The target is a HEPN domain-containing protein.

Target sequence: MNHHDEASLRSAISRAYYGVFCISRNKKDFKNYKLKKGENIHRIIINKYKNSHDNNEKIVGKYLDDLRRNRNYSDYDEDKTIDFELAQRVLIKTKKILDNLGIKL

Starting nanobody, numbered sequentially along its chain: EVQLVESGGGVVQPGGSLRLSCAASGSISDIIMMAWYRQAPGKQRELVALIFGSGFTLSADSVKGRFTISRVNAKDTVYLQMNSLRPEDTALYYCYMVVEPGGEEGDYWGQGTLVTVSS

All structures and binding effects described here are computed predictions, not measurements.

## Round 1: Position 107

Problem: Is the binder improved by swapping aspartate 107 to glutamate in CDR3?

Solution: It appears not; predicted binding worsens. Asp107 forms salt bridges with the target's Arg25 and Lys31 and hydrogen-bonds to its Asn26. Glutamate keeps the charge but adds a carbon, and the variant cannot be placed reliably on the target. Length probably matters here as well as charge. The starting design remains the parent, the best design so far.

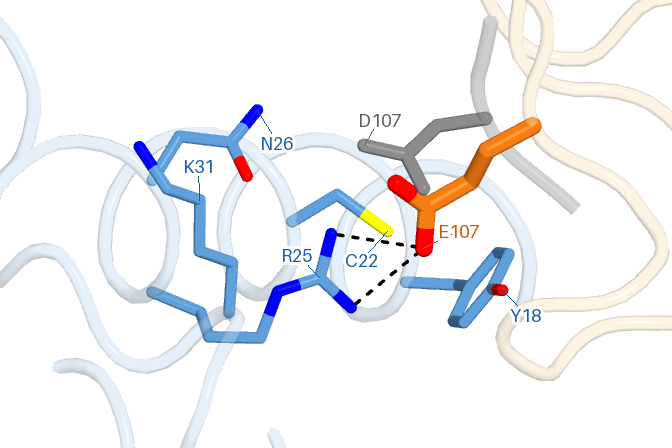
Aspartate 107 (gray, old) to glutamate (orange, new), with target residues (blue) including Arg25, Asn26 and Lys31. Dashes in these pictures mark polar contacts in a single prediction; only those that persist from model to model count as bonds in the text.

## Round 2: Positions 107 and 108

Problem: If the binder's aspartate 107 were changed to leucine and tyrosine 108 to threonine, would binding suffer?

Solution: Yes, it is predicted to suffer, and no dependable binding arrangement emerges. Leucine cannot form Asp107's salt bridges, whereas Tyr108 only grazes the target's Lys31. The lost charge is the likelier cause, though the swaps are not tested separately. Both are dropped.

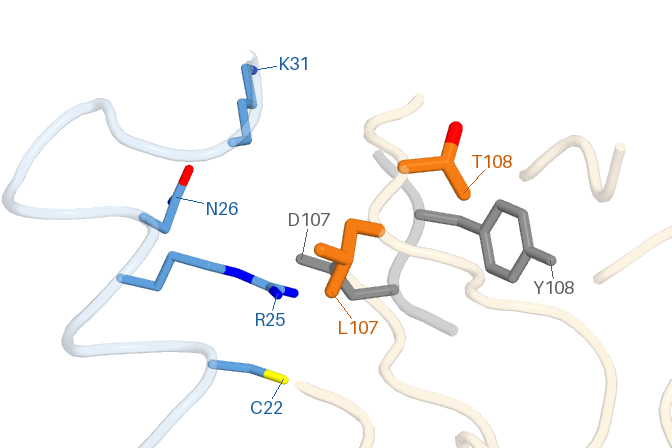
Aspartate 107 to leucine and tyrosine 108 to threonine, with target Arg25, Asn26 and Lys31.

## Round 3: Position 58

Problem: Does swapping leucine 58 to threonine in CDR2 make a better binder?

Solution: No, it is predicted to be about the same. Leu58 rests against the target's Lys95 and Leu105, while the smaller threonine just brushes Lys95 and Leu98. Leucine's packing therefore seems dispensable. The parent stays.

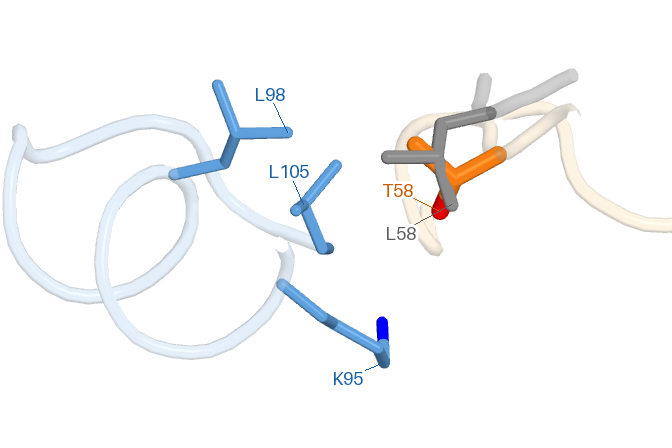
Leucine 58 to threonine, with target Lys95, Leu98 and Leu105.

## Round 4: Position 52

Problem: After swapping phenylalanine 52 to tryptophan in CDR2, does the binder hold the target more or less avidly?

Solution: Far more avidly, by prediction. Phe52 lies against the target's Ala16 and Thr94. Tryptophan keeps those contacts and extends to Gly19 and Val20. These small helix residues probably leave a hollow that the larger ring fills better, burying more nonpolar surface. Elsewhere, the binder's Asp30 and Asp107 settle against target Arg15 and Cys22, respectively. This variant becomes the parent.

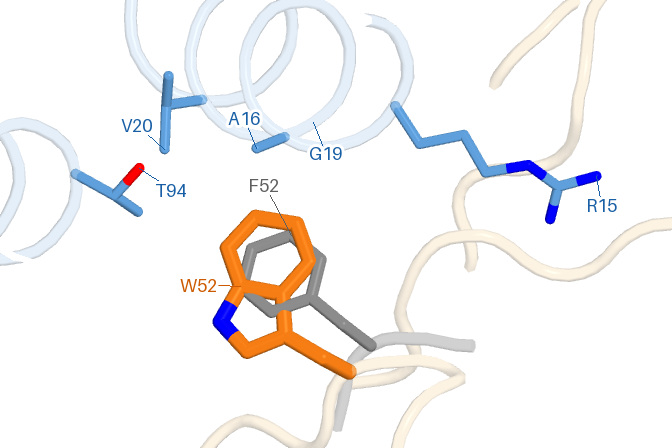
Phenylalanine 52 to tryptophan, with target Ala16, Gly19, Val20 and Thr94.

## Round 5: Position 100

Problem: Is the binder improved by swapping glutamate 100 to arginine in CDR3?

Solution: It appears not; modelled binding worsens. Glu100 forms a salt bridge with the target's Arg15, and arginine puts a positive charge there instead. In this arrangement, repulsion probably outweighs a new salt bridge between binder Glu105 and target Arg25. The swap is dropped.

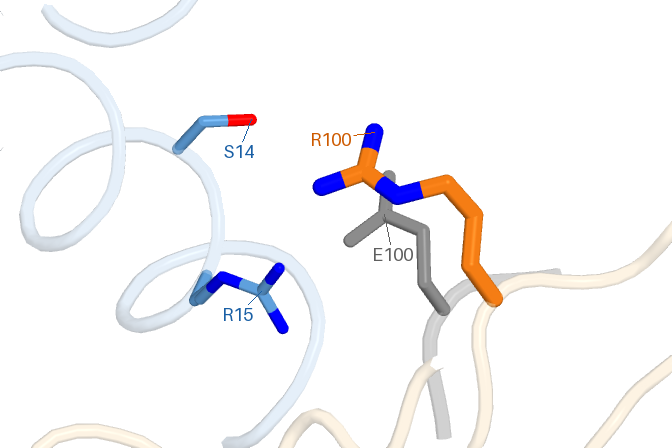
Glutamate 100 to arginine, with target Ser14 and Arg15.

## Round 6: Position 58

Problem: If the binder's leucine 58 were changed to arginine, would binding suffer?

Solution: No, it is actually predicted to improve. In this parent, Leu58 contacts only the target's Lys95. Arginine stretches along Ile103, Lys104 and Leu105 in the target's tail, and the backbone hydrogen bond to Lys104 passes from binder Asp61 to Ser59. The binder's Ile31 also gains a backbone hydrogen bond to target Arg15. These changes seem to outweigh having a like charge near Lys95. Arg58 joins Trp52 in the new parent.

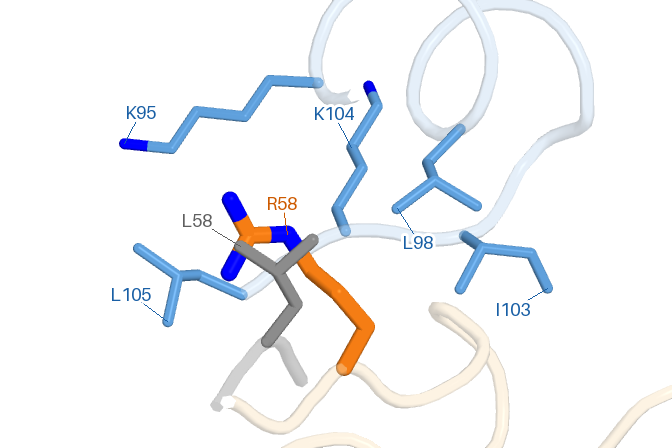
Leucine 58 to arginine, with target Lys95, Ile103, Lys104 and Leu105.

## Round 7: Positions 96 and 106

Problem: Does swapping tyrosine 96 to arginine and glycine 106 to arginine, both in CDR3, make a better binder?

Solution: No, a far worse one in prediction, with no trustworthy placement on the target. In the parent, Tyr96 hydrogen-bonds to target Arg25 and Asn26, and Gly106's backbone to target Tyr18. Added bulk and positive charge near Arg25 plausibly disrupt this patch, though either swap could be responsible. Neither is kept.

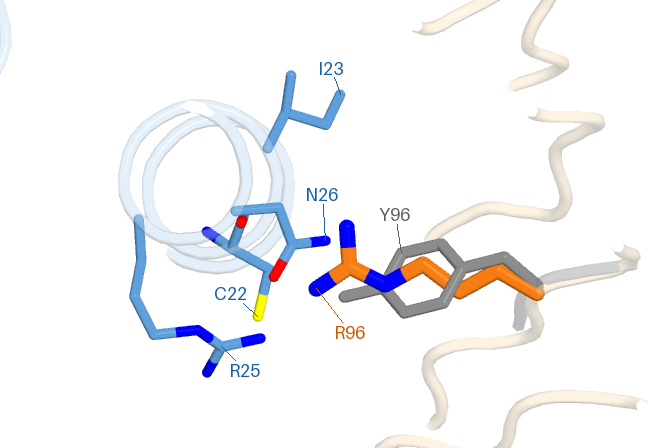
Tyrosine 96 to arginine, with the variant laid onto the parent's pose beside target Cys22, Arg25 and Asn26.

## Round 8: Positions 50 and 107

Problem: After swapping leucine 50 to histidine in CDR2 and aspartate 107 to lysine, does the binder hold on more or less avidly?

Solution: Far less avidly, the prediction suggests, and how it would sit is uncertain. Histidine brings polarity where Leu50 meets the target's nonpolar Ile103. Lysine reverses the charge that pairs with target Arg25. Either could do harm, and both are dropped.

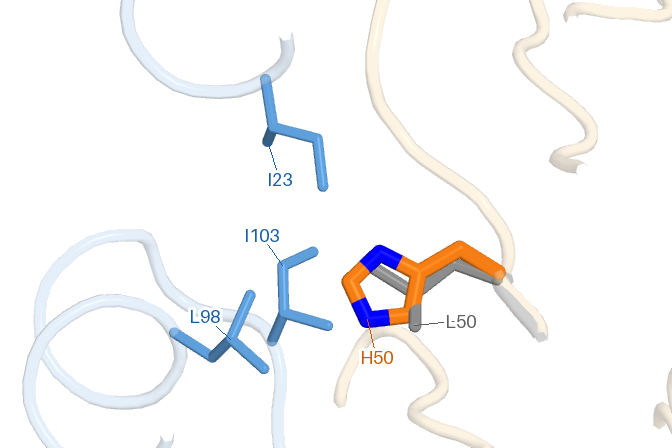
Leucine 50 to histidine, with the variant laid onto the parent's pose beside target Ile23, Leu98 and Ile103.

## Round 9: Position 32

Problem: Is the binder improved by swapping isoleucine 32 to leucine in CDR1?

Solution: It appears not; computed binding weakens. Both side chains lie against the target's Arg15 and Tyr18, but the neighboring binder residue Ile31 loses its backbone hydrogen bond to Arg15. Isoleucine branches closer to the backbone, which may help hold the loop in shape. Ile32 stays.

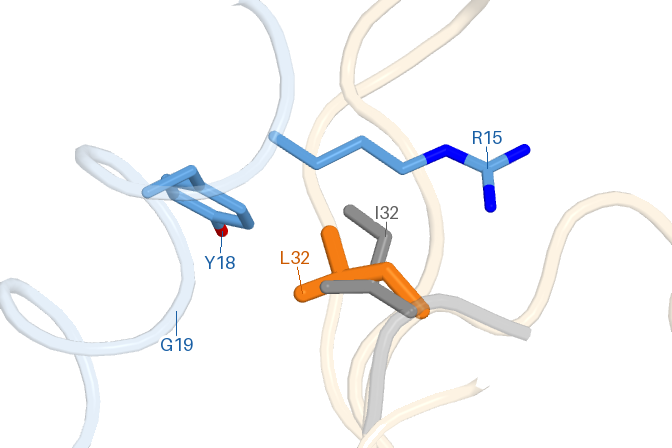
Isoleucine 32 to leucine, with target Arg15, Tyr18 and Gly19.

## Round 10: Position 57

Problem: If threonine 57 in CDR2 were changed to isoleucine, would binding suffer?

Solution: No, it is expected to hold steady. Either residue only skims the target's Leu105, so the more hydrophobic side chain probably has little to bury itself against. The parent is unchanged.

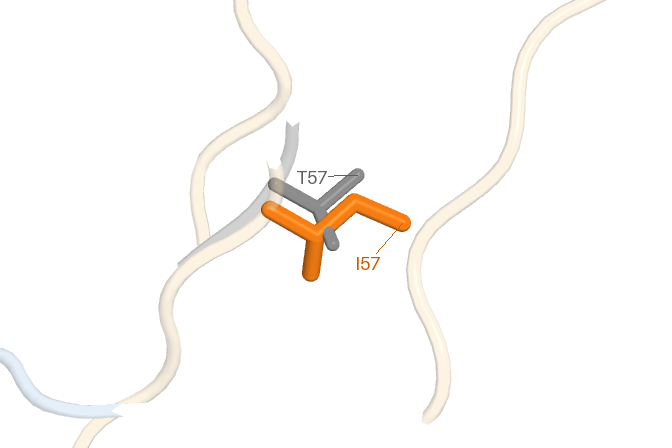
Threonine 57 to isoleucine, with no target residue close enough to be drawn.

## Round 11: Position 105

Problem: Does swapping glutamate 105 to tyrosine in CDR3 make a better binder?

Solution: No, predicted binding hardly differs. Glutamate's hydrogen bond to the target's Tyr18 gives way to ring packing. Meanwhile, the binder's Ile32, Pro101 and Gly106 lose their contacts with Tyr18, and its Arg58 gains a salt bridge to target Asp99. Gains and losses seem to cancel, and the parent stays.

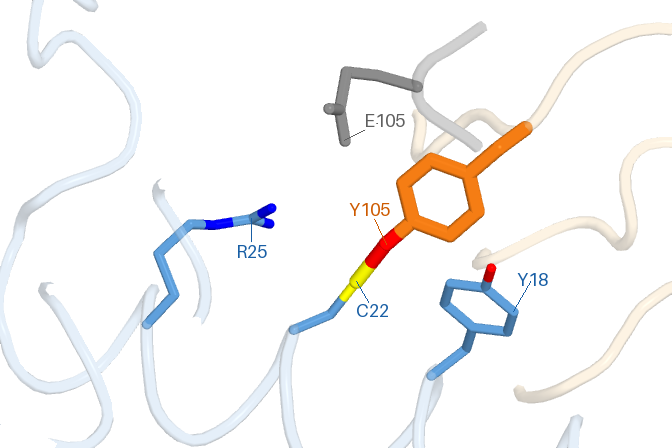
Glutamate 105 to tyrosine, with the parent laid onto the new pose beside target Tyr18, Cys22 and Arg25.

## Round 12: Position 100

Problem: After swapping glutamate 100 to arginine, now in the parent carrying Arg58, does the binder hold on more or less avidly?

Solution: Apparently neither; modelled binding looks unchanged. The salt bridge to target Arg15 is lost again, but this time the arginine hydrogen-bonds to the target's Ser14 and pairs with its Asp75. Binder Arg58 and Glu105 also gain salt bridges, to target Asp99 and Arg71, respectively. Reversing a charge seems tolerable when new partners compensate. The swap is not kept.

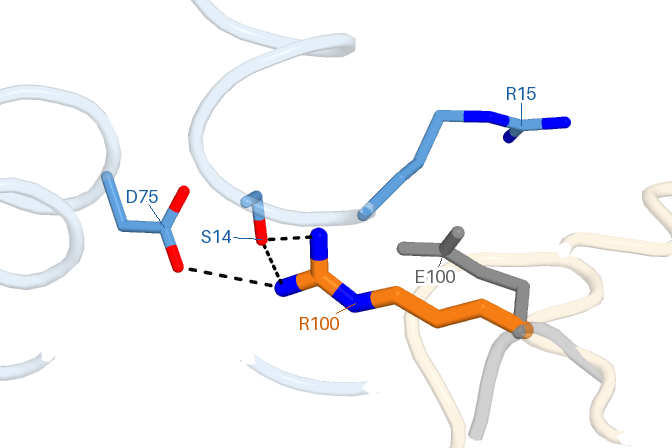
Glutamate 100 to arginine, with target Ser14, Arg15 and Asp75.

## Round 13: Position 33

Problem: Is the binder improved by swapping methionine 33 to isoleucine in CDR1?

Solution: It appears not; predicted binding barely moves. Both residues cover the target's Gly19 and Ile23, suggesting that another nonpolar side chain of similar size can do methionine's job. Extra packing by binder Leu50, Trp52 and Arg58 brings no clear benefit. The parent stays.

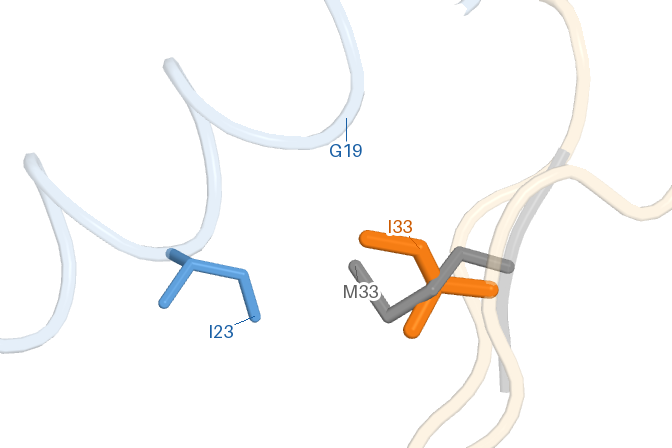
Methionine 33 to isoleucine, with target Gly19 and Ile23.

## Round 14: Position 96

Problem: If the binder's tyrosine 96 were changed to phenylalanine, would binding suffer?

Solution: Yes, by prediction it would. Removing the hydroxyl removes the hydrogen bonds to target Arg25 and Asn26, leaving the ring against Cys22. Binder Ser59 also loses its backbone bond to target Lys104. A purely nonpolar ring seems insufficient for this polar patch, and Tyr96 stays.

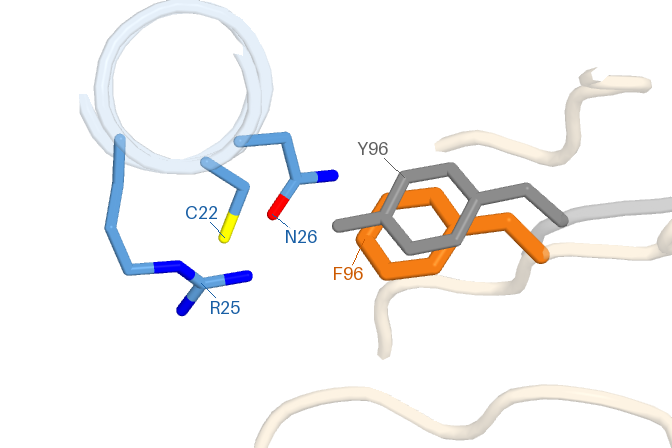
Tyrosine 96 to phenylalanine, with target Cys22, Arg25 and Asn26.

## Round 15: Positions 33 and 58

Problem: Does swapping the binder's methionine 33 to leucine and arginine 58 to glutamate make a better binder?

Solution: Yes, it is predicted to. Glu58 replaces the like charge near target Lys95 with a salt bridge and still touches Leu105, though it gives up Ile103 and Lys104. Leu33 keeps contact with target Gly19 but leaves Ile23. The binder's Asp107 also regains contacts with target Cys22 and Asn26. Charge pairing is a plausible explanation, but neither swap is tested alone. Both enter the new parent.

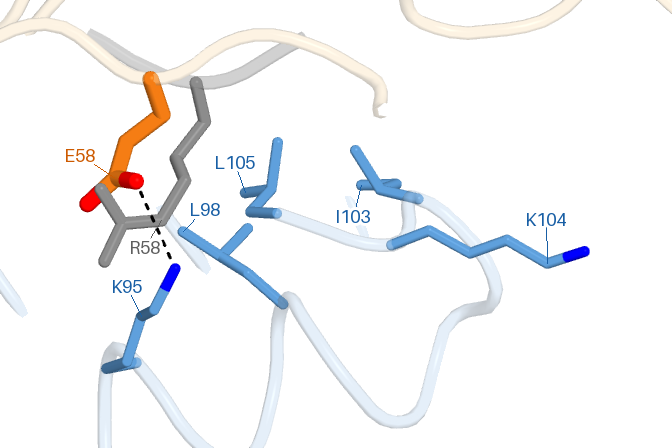
Arginine 58 to glutamate, with target Lys95, Leu98, Ile103, Lys104 and Leu105.

## Round 16: Position 96

Problem: After swapping tyrosine 96 to aspartate, does the binder hold on more or less avidly?

Solution: Far less avidly, as modelled. Aspartate still hydrogen-bonds to the target's Asn26, so that bond alone is not enough. The binder's Glu58 loses its salt bridge to target Lys95, hinting at a wider shift. Since phenylalanine also fares worse, the position probably needs both tyrosine's ring and its hydroxyl. The swap is dropped.

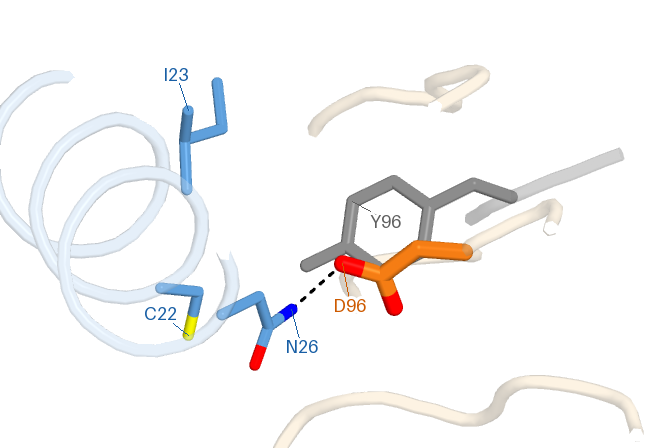
Tyrosine 96 to aspartate, with target Cys22, Ile23 and Asn26.

## Round 17: Position 106

Problem: Is the binder improved by swapping glycine 106 to leucine?

Solution: It appears not; predicted binding worsens sharply. Gly106 lightly touches the target's Tyr18, while leucine finds no lasting contact. The binder's Val98 and Pro101 come away from Tyr18, and Glu58 loses its bridge to target Lys95. Glycine may permit a CDR3 shape that bulky residues cannot, which would also fit round 7. Gly106 stays.

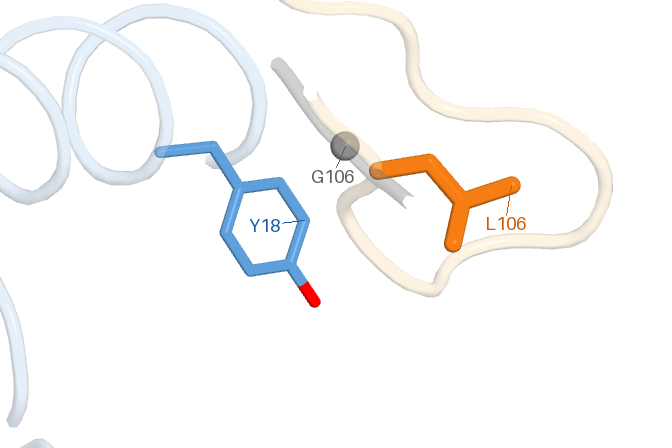
Glycine 106 to leucine, with target Tyr18.

## Round 18: Positions 33 and 105

Problem: If the binder's leucine 33 were changed to valine and glutamate 105 to proline, would binding suffer?

Solution: Yes, it is expected to. The shorter valine no longer reliably reaches target Gly19. Where Glu105 brushes target Lys31, proline instead leans on Tyr18, and binder Asp107 loses hydrogen bonds to target Asn26 and Lys31. Lost packing, a stiffened loop or both could be responsible. Neither swap is kept.

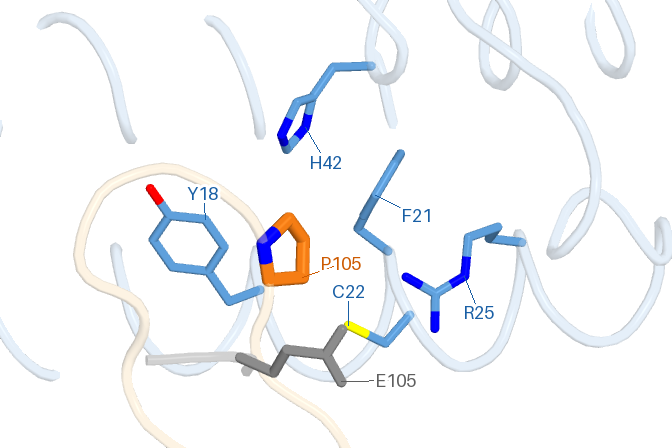
Glutamate 105 to proline, with the parent laid onto the new pose beside target Tyr18, Cys22 and Arg25.

## What the target wants

The best design comes from round 15 and differs from the start by methionine 33 to leucine, phenylalanine 52 to tryptophan and leucine 58 to glutamate. It is predicted to bind far better, with a confidently modelled interface.

Final sequence: EVQLVESGGGVVQPGGSLRLSCAASGSISDIILMAWYRQAPGKQRELVALIWGSGFTESADSVKGRFTISRVNAKDTVYLQMNSLRPEDTALYYCYMVVEPGGEEGDYWGQGTLVTVSS

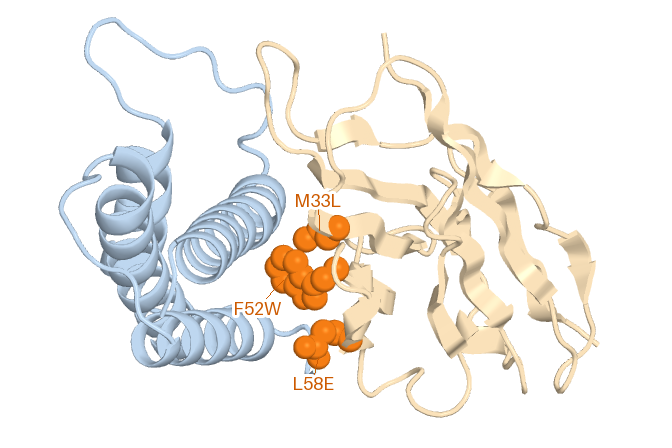
The final complex, with the target pale blue, the binder pale orange and side chains that differ from the start as orange spheres.

The predictions favor a large aromatic residue at binder position 52, where tryptophan covers target Ala16, Gly19, Val20 and Thr94. Around it they favor nonpolar side chains: isoleucine at 32 against target Arg15 and Tyr18, a leucine-sized residue at 33 over Gly19, and the retained Leu47 and Leu50 against Ile103 and Leu98.

The target's positive charges suit acidic binder residues: Asp30 and Glu100 at Arg15, Glu58 at Lys95, and Asp107 at Arg25 and Lys31. Positions 58 and 100 can accept arginine when it finds other contacts, whereas every variant replacing Asp107 fares worse.

The predictions also favor preserving CDR3's fit, with Tyr96 reaching target Asn26 and with Val98 and Pro101 against target Tyr18. They argue against removing Tyr96's ring or hydroxyl, adding bulk at Gly106, or assuming that a conservative swap at Ile32 or Asp107 is harmless.